The target was Kojic acid related protein 6, from Aspergillus.

Target sequence: MFSRTIPAAARLFSTTGKPPAGIPVIVCGRTSQIGDVVREELQPEYEVTHLFLSPATAKSEIPALLRQTGSTTSTETDKSPAAIIMGGGYTQTDLQEIRAASQGPDTKPVAWLKVDPAKTPSSIPVGPEYGRAVAKRTKDRLDELVRNGGIDRDEVHFI

Starting minibinder: SKYLSDEEFERVVKRFMDDFGEMGEDEVMRIVDELAKRLSEKQIEAMIKKFLRDFGFPKVYEQIKKIKSPEERFEKFKEIIRQLFR

Backbone model:
Amino acid sequence: MFSRTIPAAARLFSTTGKPPAGIPVIVCGRTSQIGDVVREELQPEYEVTHLFLSPATAKSEIPALLRQTGSTTSTETDKSPAAIIMGGGYTQTDLQEIRAASQGPDTKPVAWLKVDPAKTPSSIPVGPEYGRAVAKRTKDRLDELVRNGGIDRDEVHFI
Amino acid sequence: SKYLSDEEFERVVKRFMDDFGEMGEDEVMRIVDELAKRLSEKQIEAMIKKFLRDFGFPKVYEQIKKIKSPEERFEKFKEIIRQLFR
Repeated sequence: MFSRTIPAAARLFSTTGKPPAGIPVIVCGRTSQIGDVVREELQPEYEVTHLFLSPATAKSEIPALLRQTGSTTSTETDKSPAAIIMGGGYTQTDLQEIRAASQGPDTKPVAWLKVDPAKTPSSIPVGPEYGRAVAKRTKDRLDELVRNGGIDRDEVHFI
Repeated sequence: SKYLSDEEFERVVKRFMDDFGEMGEDEVMRIVDELAKRLSEKQIEAMIKKFLRDFGFPKVYEQIKKIKSPEERFEKFKEIIRQLFR
């Protein structure tokens, strides 16, 4: 039972630390294997609410996920994403098209994290290790953006 | 039989890559083998390059380029695809 009763002072002193558990994010990848690893590695701080596996699907679906319903708080749509992570398999054109389709007066600003595949060392094999390396870079940058308030801005961050 | 035209090649490869995440290993490998029958050696190289670069593995493509035999490069490419399915 010991870890259940974390002192309130410990929680207070961690205000500059990790973000609250379960910050919703969207991941755009190309394969379920790598995407599932990224989802697992982003836990518990970040909850991947949607994993898209093609640019076409991401472009068609992300804009609706970023729309704020103007007149009512949807009581059950508490998964509005704070960030969009675009994997190394997405081009700059893909990023630009998906961002453009997401622009609008009713759209929540989100941070856009674009993975640069050239930053993944060549010694890392294709598969789960690749996913873990990408997830680490993603998590580190998300932590930084949460700490400095950048998560609330519509900006592109290359990682 | 004739290889795909450049326009047919671009359409087919784009569709394959767009649908990849929704397919299982057996279906992907059947499509790759089917395409290899309809693609020239130059088109196979372009497909390997496009796939590896666009899926986020540009450094893997640089390693595959060092393999001199086109047939061995294609077999290595198929092995890499299998690794994406575990």

Every structure and change in binding described here was computed, not measured.

The first candidate changed binder Phe20, which rested against the target's Thr31, to Tyr. With this mutation, predicted affinity was compromised. Tyr20 hydrogen-bonded to target Arg30 and the backbone of Gly89 but left Thr31. The new bonds may not have repaid the cost of stripping water from polar groups, and the starting design remained the current lead.

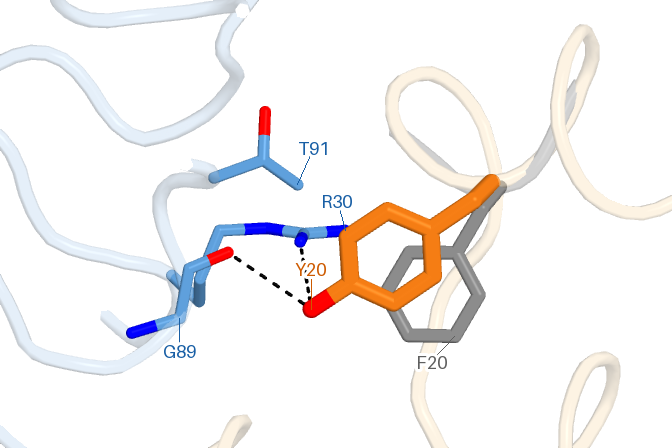
Phe20 to Tyr, with the old binder laid onto the new pose, the old side chain gray, the new one orange, and target Arg30, Gly89 and Thr91 blue. These views use one predicted model apiece and draw its polar contacts as dashes; the discussion ignores those that don't recur across predictions.

Next, Asp18 to Thr and Phe57 to Val were examined together. Asp18 grazed target Arg30 and Ser54, while Phe57 nestled against Ile34, Val126 and Tyr130. Predicted binding was greatly diminished, and no reliable pose emerged. Valine may have been too small for that hydrophobic patch, although either mutation could have been responsible.

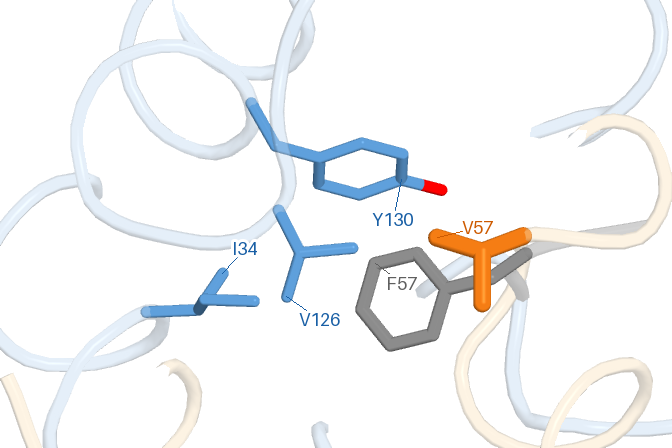
Phe57 to Val, laid onto the earlier pose beside target Ile34, Val126 and Tyr130.

Lys59 to Asn came paired with Arg86 to Pro. Lys59 hydrogen-bonded to the backbone of target Ala118 and Thr120 and lay against both and Ser122; Arg86 only brushed Gln33. The predicted call: better, making this the current lead. Asn59 kept the backbone bonds, Pro86 stayed peripheral, and binder Gln83 traded its bond to target Gln33 for packing against Val126. A shorter side chain may have been cheaper to hold still at position 59, but neither mutation was tested alone.

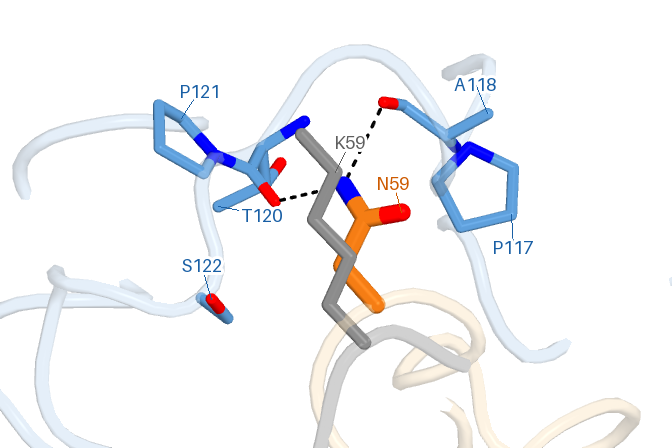
Lys59 to Asn beside target Ala118, Thr120 and Ser122.

Pro58 to Gln and Asn59 to Thr altered neighbors in the binder's fourth helix, where Pro58 touched target Pro117 and Asn59 held the nearby backbone. Together they gave a lower predicted affinity. Gln58 found no lasting contact, and Thr59 retained only packing against target Ser122. Losing the proline contact, the backbone bonds or both probably mattered.

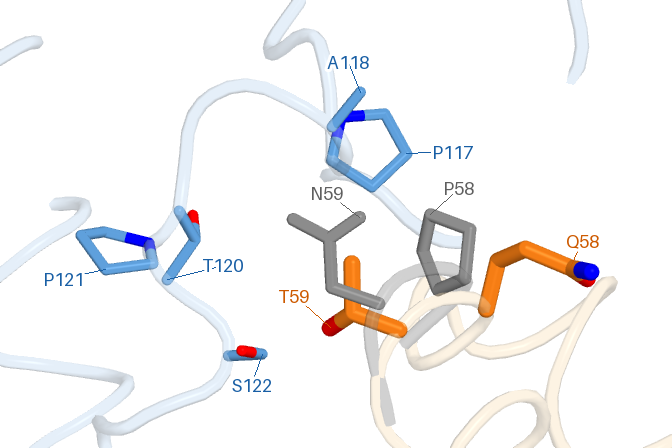
Pro58 to Gln and Asn59 to Thr near target Pro117, Ala118, Thr120 and Ser122.

Leu84 to Met was examined in the fifth helix, where leucine sat against target Thr31 and Val126. Modelled binding was diminished. Met84 kept both contacts, but hydrogen bonds from binder Met17 to target Arg30 and binder Asn59 to target Ala118 disappeared. Branched leucine may have seated the binder better than flexible methionine.

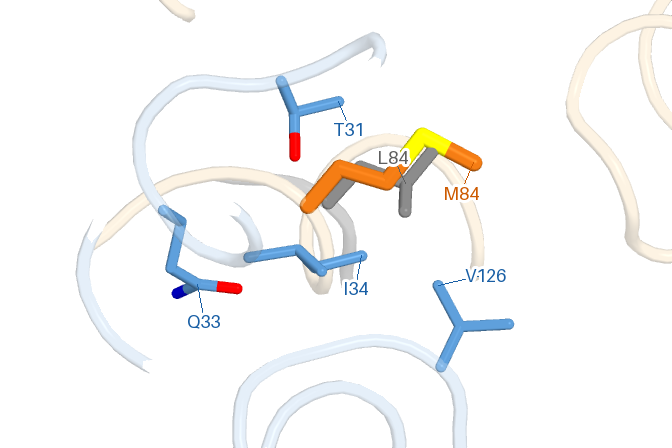
Leu84 to Met beside target Thr31 and Val126.

Another candidate combined Phe55 to Asp with Leu84 to Tyr. Phe55 leaned on target Arg30, and Leu84 on Thr31 and Val126. The computed verdict: far worse. The complex could not be modelled with confidence, so lost packing at position 55 and crowding at 84 were only possible explanations.

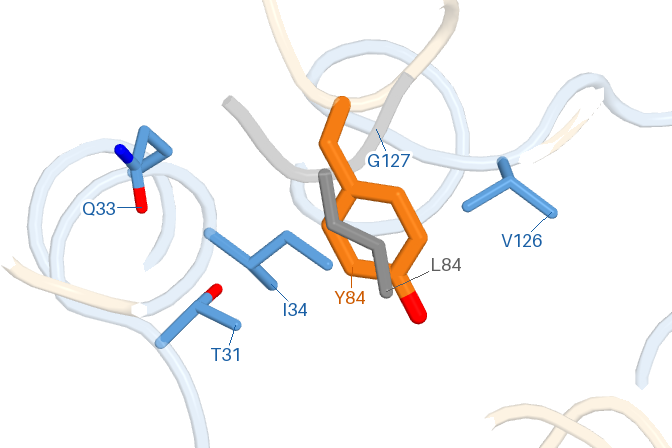
Leu84 to Tyr near target Thr31, Ile34 and Val126.

Phe85 to Leu changed a residue in the binder's tail whose backbone hydrogen-bonded to target Gln33. Once introduced, it compromised predicted affinity. That bond survived and binder Gln83 regained its own to Gln33, while binder Asn59 lost its bond to target Ala118. These shifts did not clearly explain the result.

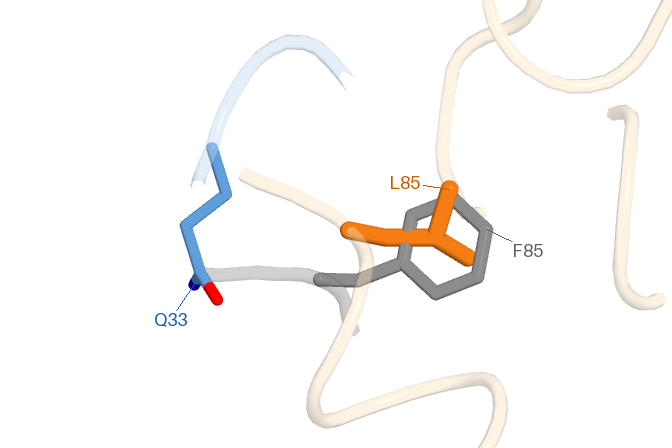
Phe85 to Leu beside target Gln33.

Val60 to His was examined at a fourth-helix position that just skimmed target Ser122 and Val126. Predicted binding was enhanced, and this candidate became the current lead. His60 packed against both residues and hydrogen-bonded to the backbone of target Ser122 and Ile124. Its ring likely suited this loop by offering both a packing surface and polar nitrogens.

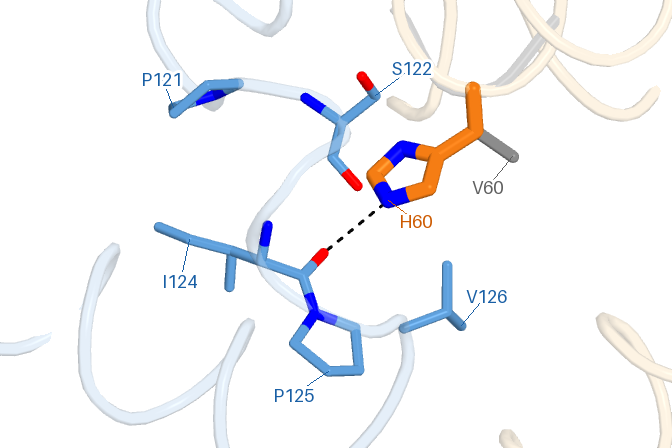
Val60 to His beside target Ser122, Ile124 and Val126.

Phe20 to Ile replaced the first-helix ring that touched target Thr31. The predicted call: about the same, so Phe20 stayed. Ile20 only brushed target Arg30, while binder Gln83 and Leu84 gained hydrogen bonds to target Gln33, and Gln83 also to Val126. Either these compensated or the ring had contributed little.

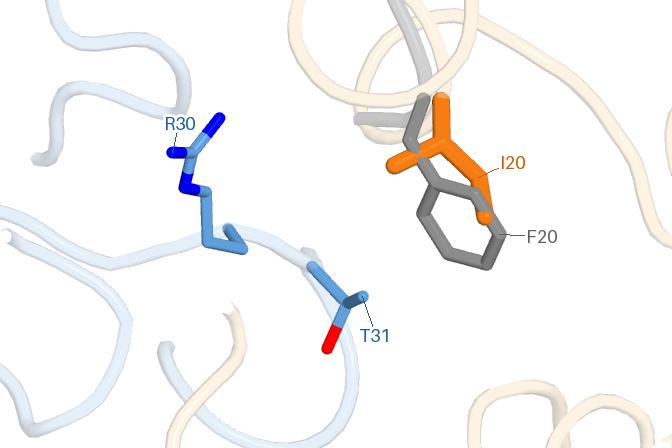
Phe20 to Ile near target Arg30 and Thr31.

Leu84 to Met was tried again with His60 in place and leucine still against target Thr31 and Val126. In this background it lowered expected affinity. Met84 held only Val126, and binder Phe85 lost its bond to target Gln33, again suggesting that leucine's shape fitted better.

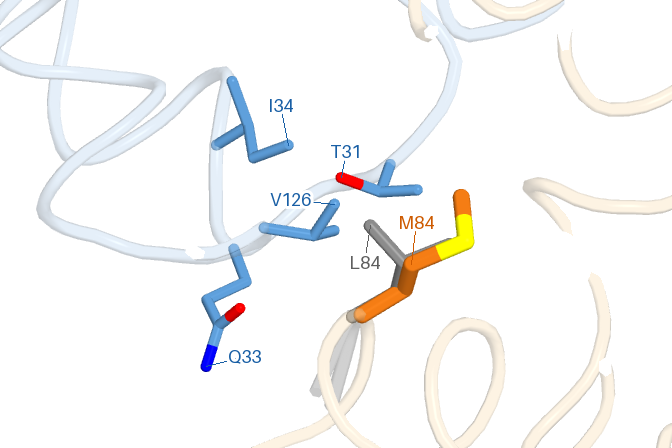
Leu84 to Met with target Thr31, Gln33 and Val126.

Phe20 to Pro and Gln83 to Phe were examined together, replacing residues that touched target Thr31 and Val126, respectively. Computed binding was diminished. Phe83 spread across target Gln33, Ile34, Val126, Gly127 and Pro128, but Pro20 had no stable partner, and binder His60 and Phe85 lost bonds to target Ser122 and Gln33. Proline may have disturbed the first helix, or the new ring may have shifted the binder.

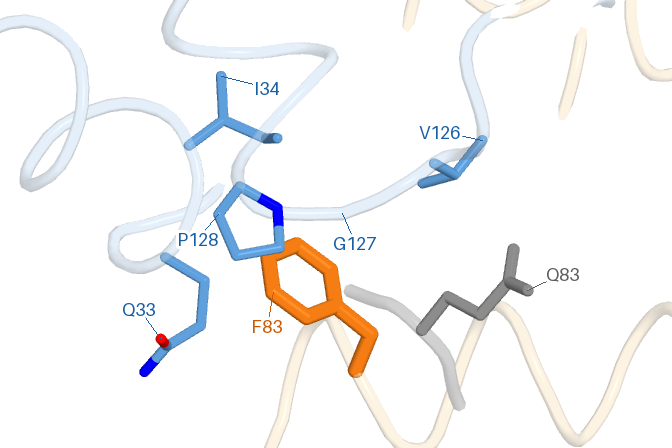
Gln83 to Phe near target Gln33, Ile34, Val126 and Pro128.

Val28 to Ala trimmed a second-helix residue with no persistent target contact. The modelled verdict: essentially no difference, and the mutation was not kept. Ala28 also lay away from the interface, which probably explained the indifference.

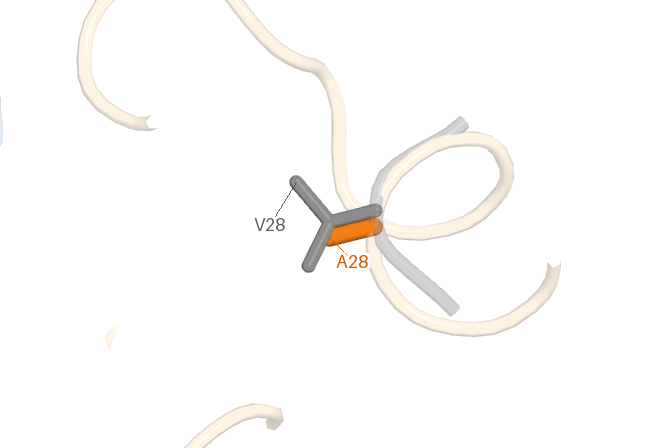
Val28 to Ala, with no target residue close enough to draw.

Gly21 to Leu arrived with Gly56 to Thr. Gly21 grazed target Arg30 and Leu53, while the backbone of Gly56 hydrogen-bonded to Tyr130. Introduced together, they severely compromised predicted affinity. Thr56 kept that bond and Leu21 reached target Thr31, but binder Phe20 and Leu84 both lost Thr31. Added bulk at either glycine may have pushed the binder out of position.

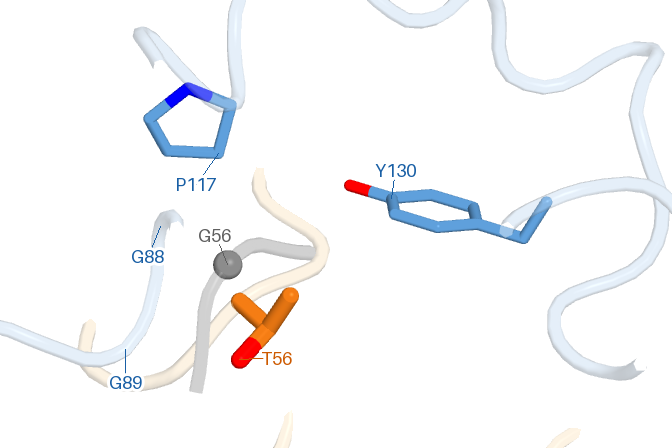
Gly56 to Thr among target Gly88, Gly89, Pro117 and Tyr130.

Phe55 to Met was examined in the third helix, where the ring lay against target Arg30. Predicted binding was enhanced, giving a new current lead. Met55 preserved that contact, and binder Gln63 now touched target Ser122. A slender, flexible nonpolar chain may have fitted along the arginine more comfortably than a rigid ring.

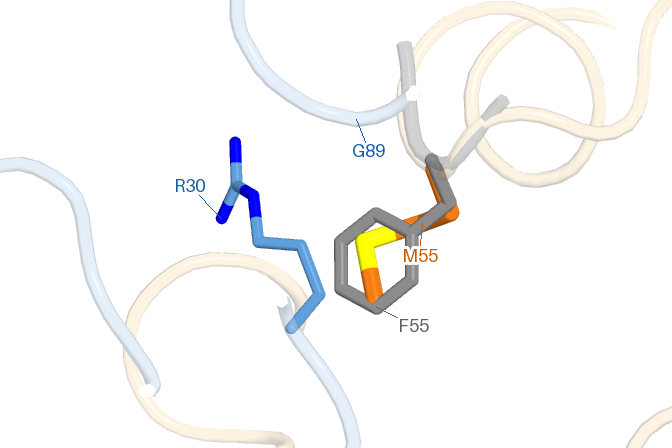
Phe55 to Met beside target Arg30 and Gly89.

His60 to Leu replaced the ring that touched target Ser122 and Val126 and bonded to the backbone of Ile124. The predicted call: far worse. Leu60 retained only Val126. Also gone were binder Asp18's salt bridge to target Arg30, Asn59's bond to target Ala118 and Gln63's contact with target Ser122. Like valine, leucine had no side-chain hydrogen bond to offer, a likely reason both trailed histidine.

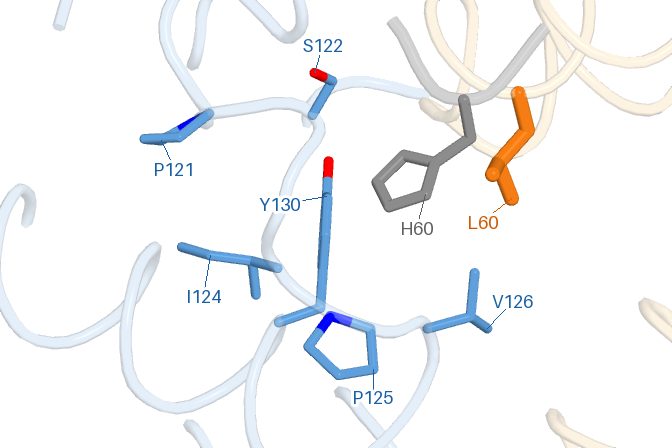
His60 to Leu near target Ser122, Ile124 and Val126.

Met55 to Asn and Ile80 to Met changed residues resting on target Arg30 and Val126, respectively. The pair gave a weaker modelled affinity. Asn55 still touched Arg30, but Met80 scarcely reached Val126. Despite new backbone bonds elsewhere, binder Asp18 lost its salt bridge and Leu84 left target Thr31. Poorer nonpolar packing from either mutation was a plausible cause.

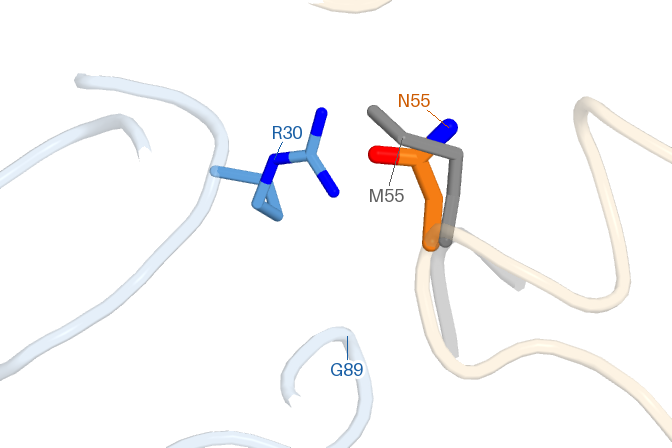
Met55 to Asn beside target Arg30 and Gly89.

Met55 to Trp was examined at the same contact with target Arg30. Expected binding was diminished. Trp55 kept Arg30 and added packing and a backbone hydrogen bond with target Gly89, while binder Asn59 reached target Pro121. These gains did not explain the decline, though the bulky ring may have introduced strain.

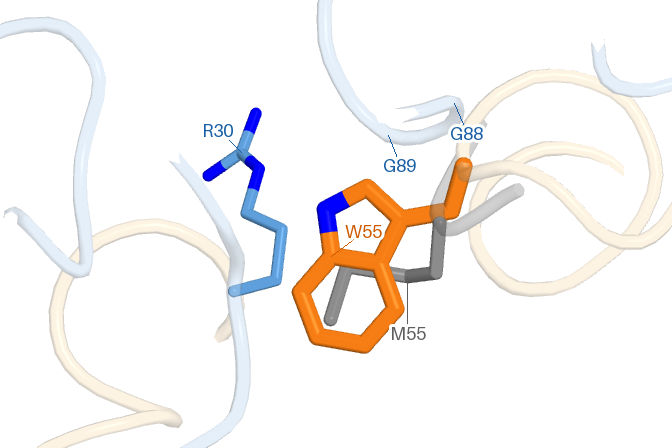
Met55 to Trp near target Arg30, Gly88 and Gly89.

Gly56 to Tyr changed the binder loop residue whose backbone bonded to target Tyr130. The computed verdict: far worse. Tyr56 gave up that bond to pack against and hydrogen-bond with target Arg30, which lost its contacts with binder Asp18 and Met55. The ring apparently displaced the arginine's existing partners.

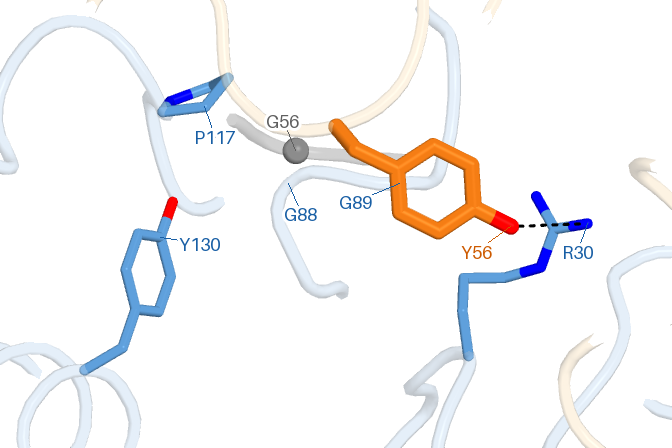
Gly56 to Tyr near target Arg30, Gly89 and Tyr130.

The best design overall carried Phe55 to Met, Lys59 to Asn, Val60 to His and Arg86 to Pro. It was predicted to bind far better than the starting design, with a confidently modelled interface.

Final minibinder: SKYLSDEEFERVVKRFMDDFGEMGEDEVMRIVDELAKRLSEKQIEAMIKKFLRDMGFPNHYEQIKKIKSPEERFEKFKEIIRQLFP

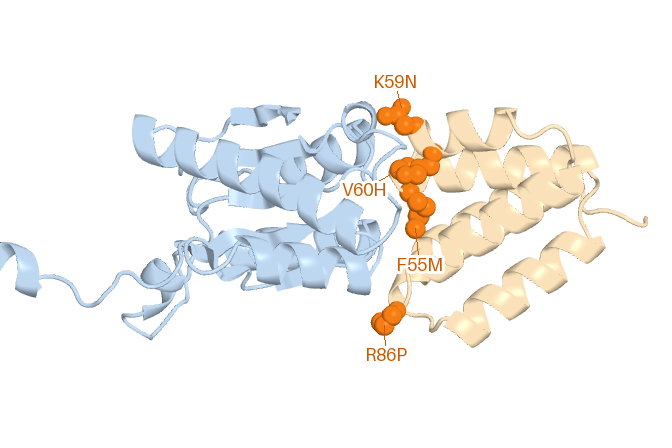
The final complex, with the target pale blue, the binder pale orange, and side chains that differ from the start as orange spheres.

The predictions favored a binder that paired hydrophobic packing with hydrogen bonds to the target's backbone. Binder Phe57, Ile80 and Leu84 covered the patch formed by target Thr31, Ile34, Val126 and Tyr130, with leucine preferred over methionine at 84. Along the target stretch from Pro117 to Ile124, the favored arrangement was Pro58 for packing, followed by side chains able to bond to backbone: Asn59 and, most clearly, His60. Target Arg30 was best served by flexible, nonpolar Met55 alongside a salt bridge from binder Asp18, while binder Gly56 was best left small.

The predictions argued against bulky rings at binder positions 55 and 56, a purely nonpolar residue at 60, tyrosine at 20 and leucine at 85. They also cautioned against adding contacts for their own sake, since several candidates gained new ones and were still predicted to bind less well.